Biochemist: What surface does this minibinder cover? The target is a transglycosylase SLT domain-containing protein from Alphaproteobacteria.

Target sequence: MPAWNPHDLTIQFNRAKTYNWLAAFQKAATDYGFPMEVLLGVASRETNMNNIVGDGGHGYGIMQIDDRSFADWCHSGQWKDVAAGIDKGAFVLNQKRQQVIDGQGKNLQVGGVSFQGVANLDPHDLLRISIAAYNSGLWAYCSFSQGLDPDARTTGHDYSMDTLKRAEILKSLLA

Starting binder: MSKFLKELKEVYKKKSDFFIPEFKEEYEEILKELEKSGGNDKELKKLFQEKMGMPAERFLKMMGLR

This is the structural model for those sequences.
Amino acid sequence: MPAWNPHDLTIQFNRAKTYNWLAAFQKAATDYGFPMEVLLGVASRETNMNNIVGDGGHGYGIMQIDDRSFADWCHSGQWKDVAAGIDKGAFVLNQKRQQVIDGQGKNLQVGGVSFQGVANLDPHDLLRISIAAYNSGLWAYCSFSQGLDPDARTTGHDYSMDTLKRAEILKSLLA
Amino acid sequence: MSKFLKELKEVYKKKSDFFIPEFKEEYEEILKELEKSGGNDKELKKLFQEKMGMPAERFLKMMGLR
């Protein structure tokens, strides 16, 4: 990722506040059981808090919902409702977390590679793997199972770590 | 007109369907301010980042110009 600074995050936070998106982040956080700042961190990492189409036309809205996975949702224009996009992003993050939870202690596959899901993940490892999986899918869990950082196969090799650094700053702005 | 400003206007003209109305209005105001500044590409990219909270090169990459 290009370098960013804390002032950029202040601008991103103020956009969310100005457009009244903070309530949607809080509701999604409550509905899906995430810290609110984690969802803010994902939106910051994905779009710098901008509700746009990116990734050559495949990433939709503030949480960059993938139109190859959610074609009808993306192409019907639902991403234009920012609250719906935030909810959908939290839904996706929860799907990734649930895949990791369900995979503990099991033989799994990703991209033709077999791996053993790590049992008894502590909450921090689960969160890191889940955030990394938002970007790279089960490759995040595969990497972790191999003794690598969960971000090893993510864009920039830093996806969950960078998201959590953003989350920390955004949490301080909530106070 | 600077190269960066031409690129931003091209995004507006060809990719406005990628914007919601609120962002479109904000983007129009940013374009006006960048034009008024009279800056070179480096100065315009710095001002863009200060207003958007997003590095200029990241925005252009998301829009498919990089």

Structural biologist: It covers the target's Arg45 to Gly54 stretch, the helix bearing Asp8, Arg15 and Tyr19, and a patch at Trp79 and Lys80. All structures and binding effects here are computed, and only experiments could confirm them.

Biochemist: What does Met62Ile do, in binder helix 4?

Structural biologist: It is predicted to weaken binding greatly. Methionine lies against target Thr47, Ile52 and Gly54, while the isoleucine candidate has no reliable placement. A shorter, branched side chain may fit poorly there.

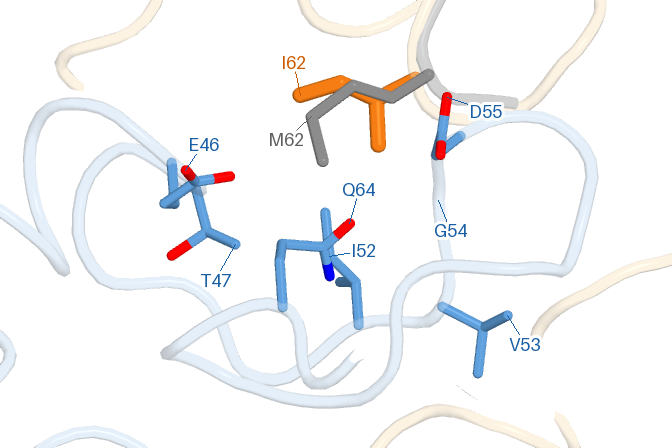
Met62Ile, with the old side chain gray, the new one orange, and target residues including Thr47, Ile52 and Gly54 blue. The close-ups each come from a single predicted structure, whose polar contacts are dashed; the discussion ignores those that don't recur across predictions.

Biochemist: And Glu26Asp, in helix 2?

Structural biologist: Computed binding hardly moves, so the parent stays. The shorter acid trades a salt bridge with target Arg15 for a hydrogen bond to target Tyr19, perhaps an even exchange.

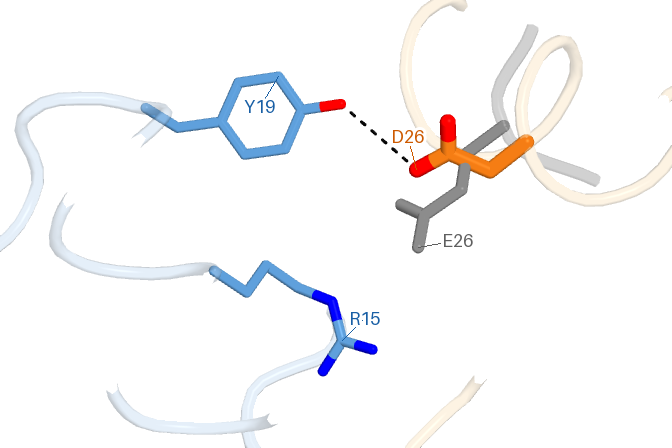
Glu26Asp beside target Arg15 and Tyr19.

Biochemist: What about Ile20Val, in the loop after helix 1?

Structural biologist: That is expected to help, and this candidate becomes the parent. Valine, one carbon smaller, touches the same target residues, Asn51, Trp79 and Lys80, so the contacts don't explain the gain.

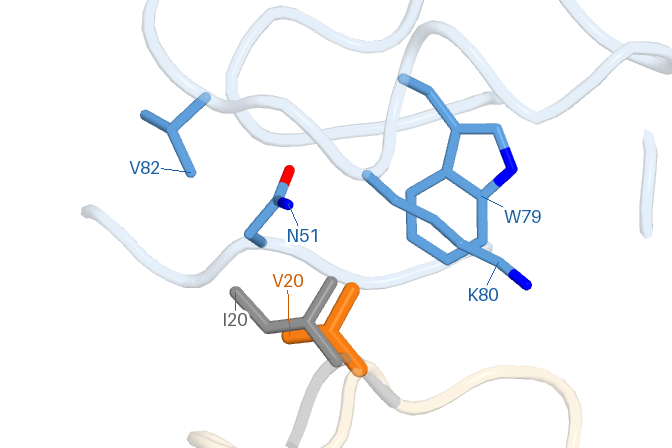
Ile20Val with target Asn51, Trp79 and Lys80.

Biochemist: How does Gln49Met + Met54Ala fare, in helix 3 and the following loop?

Structural biologist: Computed binding goes down sharply. In the parent, Gln49 hydrogen-bonds to target Asp8, and Met54 rests against target Asn48 and Asn50. The candidate finds no convincing bound arrangement. Losing either the polar amide or the long packing side chain could be responsible.

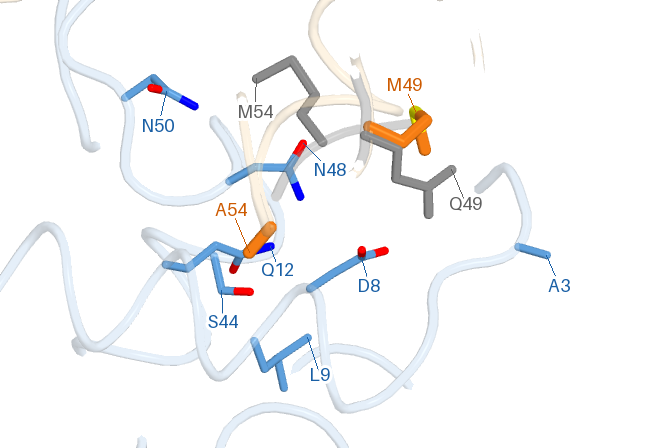
Gln49Met + Met54Ala overlaid on the parent's pose, near target Asp8, Asn48 and Asn50.

Biochemist: And Met54Asn alone?

Structural biologist: The calculation strongly disfavors it, and the binding geometry becomes uncertain. Although target Asn48 and Asn50 are polar, methionine's long, nonpolar chain probably fills the space beside them better than a short amide.

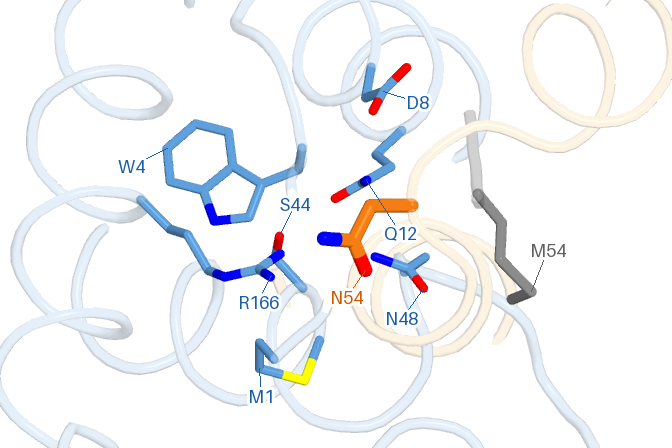
Met54Asn overlaid on the parent's pose, near target Gln12, Ser44 and Asn48.

Biochemist: What happens with Met62Arg?

Structural biologist: It is expected to hurt badly. The parent's methionine nestles against target Thr47 and Ile52, and no dependable complex emerges with arginine. Arginine has length but is charged, while isoleucine is nonpolar but branched, so this site may need both flexibility and hydrophobicity.

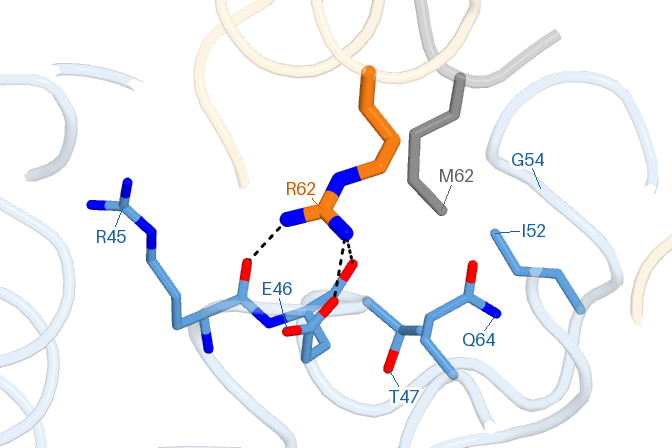
Met62Arg among target Glu46, Thr47 and Ile52.

Biochemist: And Phe19Pro, just after helix 1?

Structural biologist: Predicted binding weakens greatly, with no clear docking position. Phe19 only grazes target Ile52 in the parent, so that contact hardly explains it. Proline restricts the backbone and may distort the loop beside binder Phe18, which hydrogen-bonds to target Val53 backbone to backbone.

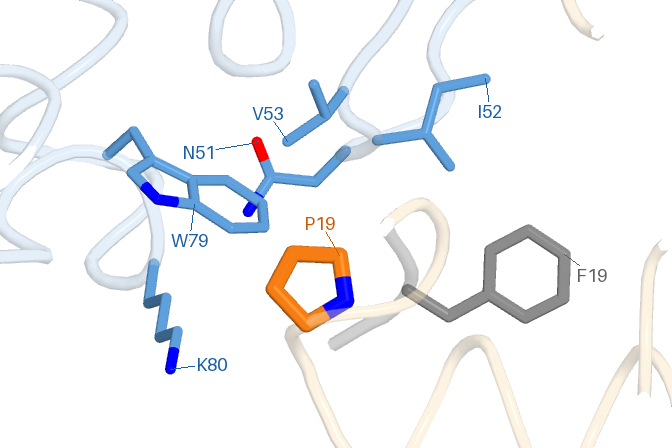
Phe19Pro overlaid on the parent's pose, near target Asn51, Ile52 and Val53.

Biochemist: What about changing two loop neighbors, Met54Arg + Pro55Ile?

Structural biologist: The pair is heavily disfavored by the calculation. Met54 normally meets target Asn48 and Asn50, and Pro55 meets target Pro2, but this candidate cannot be placed reliably. Added charge or lost loop rigidity might be the cause.

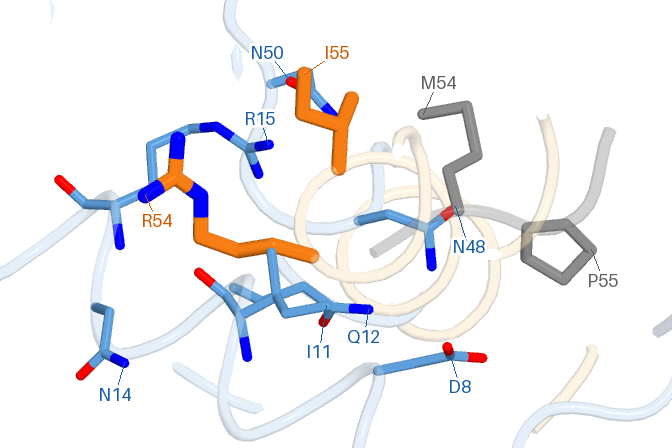
Met54Arg + Pro55Ile overlaid on the parent's pose, near target Gln12, Arg15, Asn48 and Asn50.

Biochemist: And Glu22Leu + Pro55Ser?

Structural biologist: Computed binding drops steeply. The parent's Glu22, in helix 2, leans on target Tyr19, and Pro55 on target Pro2; the new contacts are too uncertain to describe. Serine may loosen the loop, but neither mutation is isolated.

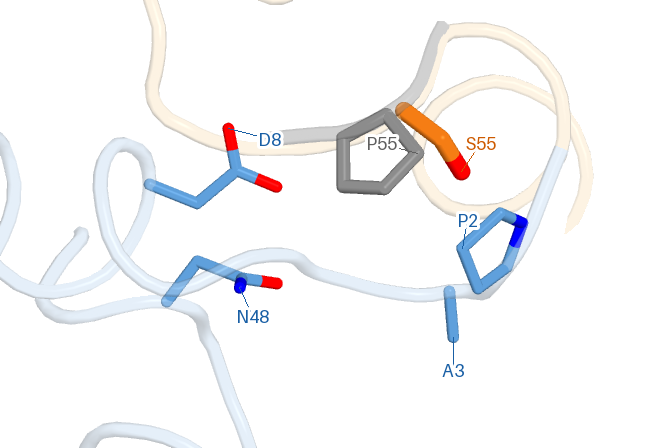
Pro55Ser near target Pro2, Asp8 and Asn48.

Biochemist: How about Phe23Trp + Glu50Met, in helices 2 and 3?

Structural biologist: The calculation is indifferent, and the parent stays. Tryptophan keeps phenylalanine's packing against target Asn50 and Ile52 and adds a hydrogen bond to that asparagine. Binder position 50 only brushes target Ile11 either way. Elsewhere, binder Phe19 gains contact with target Ile52, while Val20 loses target Asn51 and Arg58 loses target Met1, so the changes may cancel.

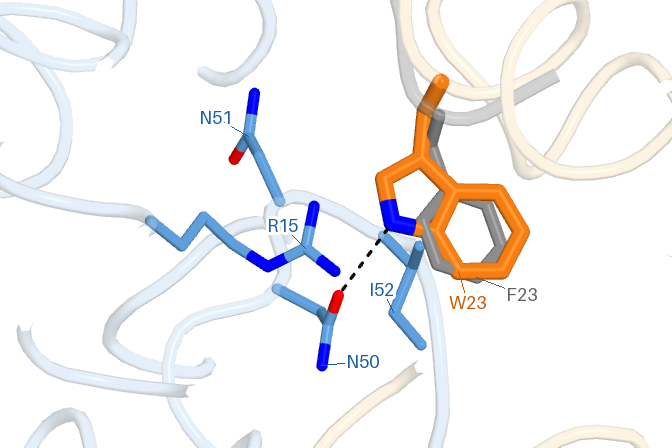
Phe23Trp beside target Asn50 and Ile52.

Biochemist: What does Met54His + Pro55Met give?

Structural biologist: It is predicted to weaken binding severely. No trustworthy arrangement replaces the parent's packing against target Asn48, Asn50 and Pro2. Histidine may be a poor substitute for flexible methionine, though losing proline could also contribute.

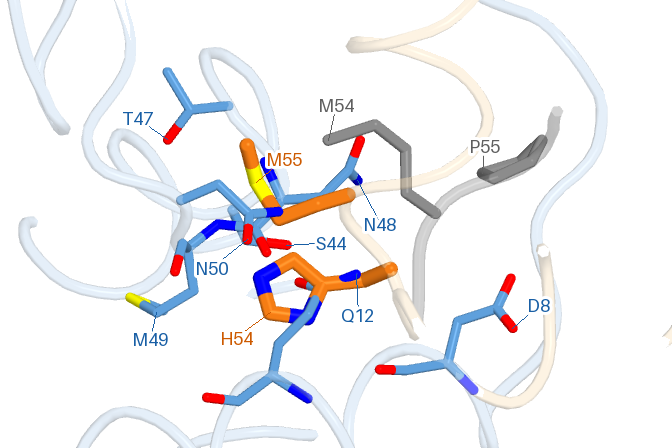
Met54His + Pro55Met overlaid on the parent's pose, near target Thr47, Asn48 and Asn50.

Biochemist: And Gln49Asp + Arg58Gln, in helices 3 and 4?

Structural biologist: Computed binding is about level, so neither is kept. Asp49 replaces a hydrogen bond to target Asp8 with a nearby like charge. Gln58 hydrogen-bonds to target Asn48, giving up arginine's bonds to the backbone of target Arg45 and Glu46 and its packing against target Met1. Contacts with target Asn51, Tyr19 and Arg15 are also lost elsewhere. The contacts don't explain why all this is tolerated.

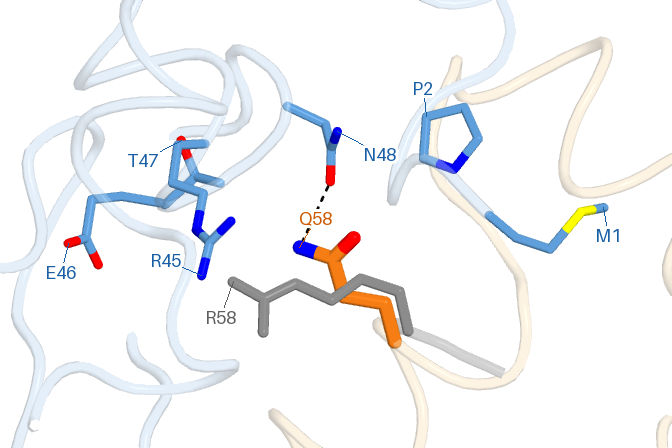
Arg58Gln with target Arg45, Glu46 and Asn48.

Biochemist: What about Val20Lys?

Structural biologist: That is expected to hurt a great deal, and the binder's position becomes unclear. Valine, like isoleucine, sits against target Asn51, Trp79 and Lys80. A positive charge probably suits this partly nonpolar patch poorly, especially beside the target's own lysine.

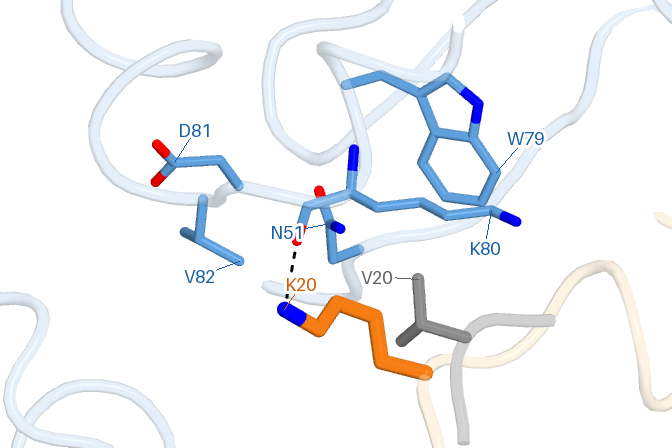
Val20Lys near target Asn51, Trp79 and Lys80.

Biochemist: And Gln49Lys?

Structural biologist: Computed binding goes up, and Lys49 joins Val20 in the parent. The hydrogen bond to target Asp8 becomes a salt bridge. New hydrogen bonds link binder Glu26 to target Tyr19, binder Glu50 to target His7, and the binder's Lys51 backbone to target Arg15, while some packing against target Asn50, Asn51 and Met1 disappears. Charge pairing plausibly helps, but the tolerated Asp49 candidate suggests charge isn't the whole story.

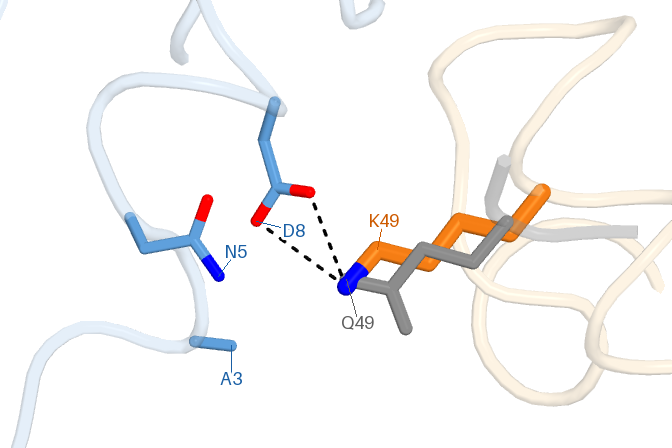
Gln49Lys beside target Asn5 and Asp8.

Biochemist: What does Glu22Val do?

Structural biologist: It is predicted to leave binding much the same, so Glu22 stays. Both side chains lie against target Tyr19, and binder Phe19 gains contact with target Ile52. The acid seems dispensable here.

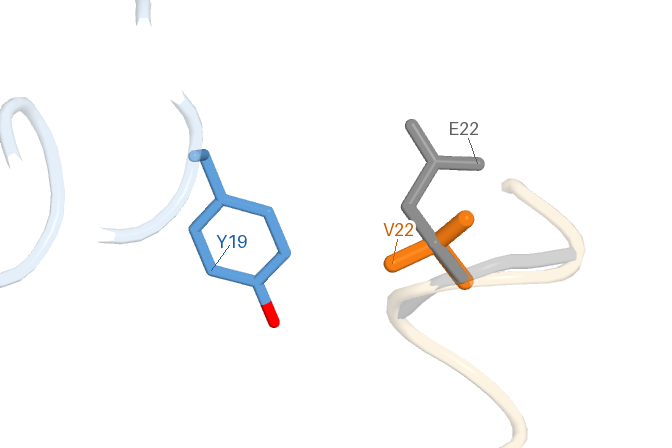
Glu22Val beside target Tyr19.

Biochemist: And Lys51His + Arg58Lys, in helices 3 and 4?

Structural biologist: The pair is favored by the calculation, and both enter the parent. His51 keeps the backbone hydrogen bond to target Arg15. Lys58, like this parent's arginine, bonds to target Asn48 and the backbone of target Arg45 and Glu46. Binder Lys49 gains packing against target Asp8, while Glu22 leaves target Tyr19. These small shifts offer no clear explanation, and neither mutation can take the credit alone.

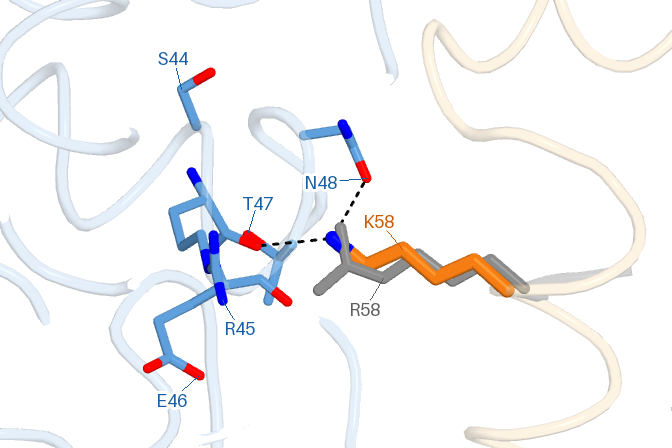
Arg58Lys with target Arg45, Glu46 and Asn48.

Biochemist: How does Lys49Gln + Pro55Thr fare?

Structural biologist: It is predicted to weaken binding, so the parent stands. The salt bridge with target Asp8 reverts to a hydrogen bond. Proline skims target Asn48, whereas threonine has no consistent partner. Binder Phe59 loses target Ile52, although Phe19 gains it and Lys58 adds packing against target Asn48. Losing the salt bridge is a plausible cause, but threonine may contribute.

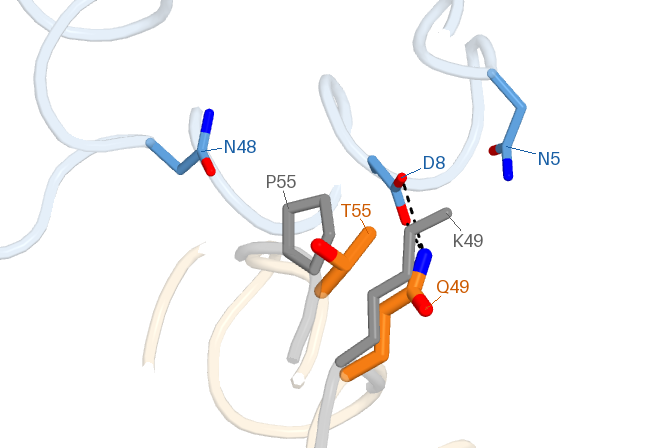
Lys49Gln + Pro55Thr near target Asp8 and Asn48.

Biochemist: Which design comes out best overall?

Structural biologist: The one carrying Ile20Val + Gln49Lys + Lys51His + Arg58Lys. The calculation favors it greatly over the start, and its interface is confidently predicted.

Final binder: MSKFLKELKEVYKKKSDFFVPEFKEEYEEILKELEKSGGNDKELKKLFKEHMGMPAEKFLKMMGLR

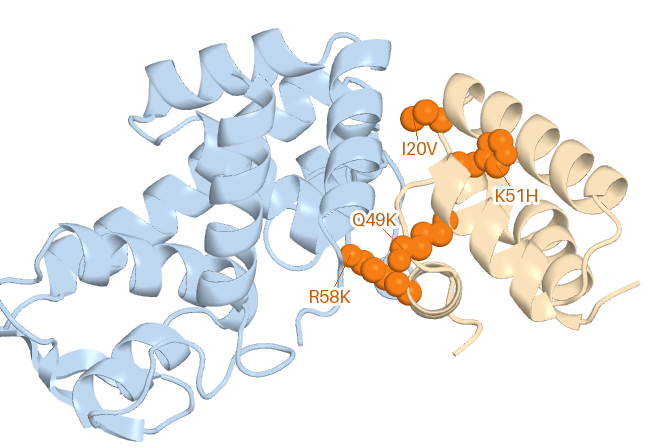
The final complex, with the target pale blue, the binder pale orange and the mutated side chains as orange spheres.

Biochemist: So what does this target want from a binder?

Structural biologist: The predictions favor nonpolar packing along the target's Thr47 to Gly57 stretch, supplied by flexible methionines at binder positions 54 and 62 and aromatic rings at 18, 23 and 59. They also favor a small hydrophobic residue, valine, at 20 against target Trp79 and Lys80.

Around that core, the favored design has lysine at 49 for target Asp8, an acid at 26 for target Arg15 or Tyr19, and a hydrogen-bond donor at 58, best as lysine together with His51. The predictions argue against lysine at 20, proline at 19, isoleucine or arginine at 62, and replacing Met54. Keeping Pro55 looks prudent, though it only ever changes alongside another mutation.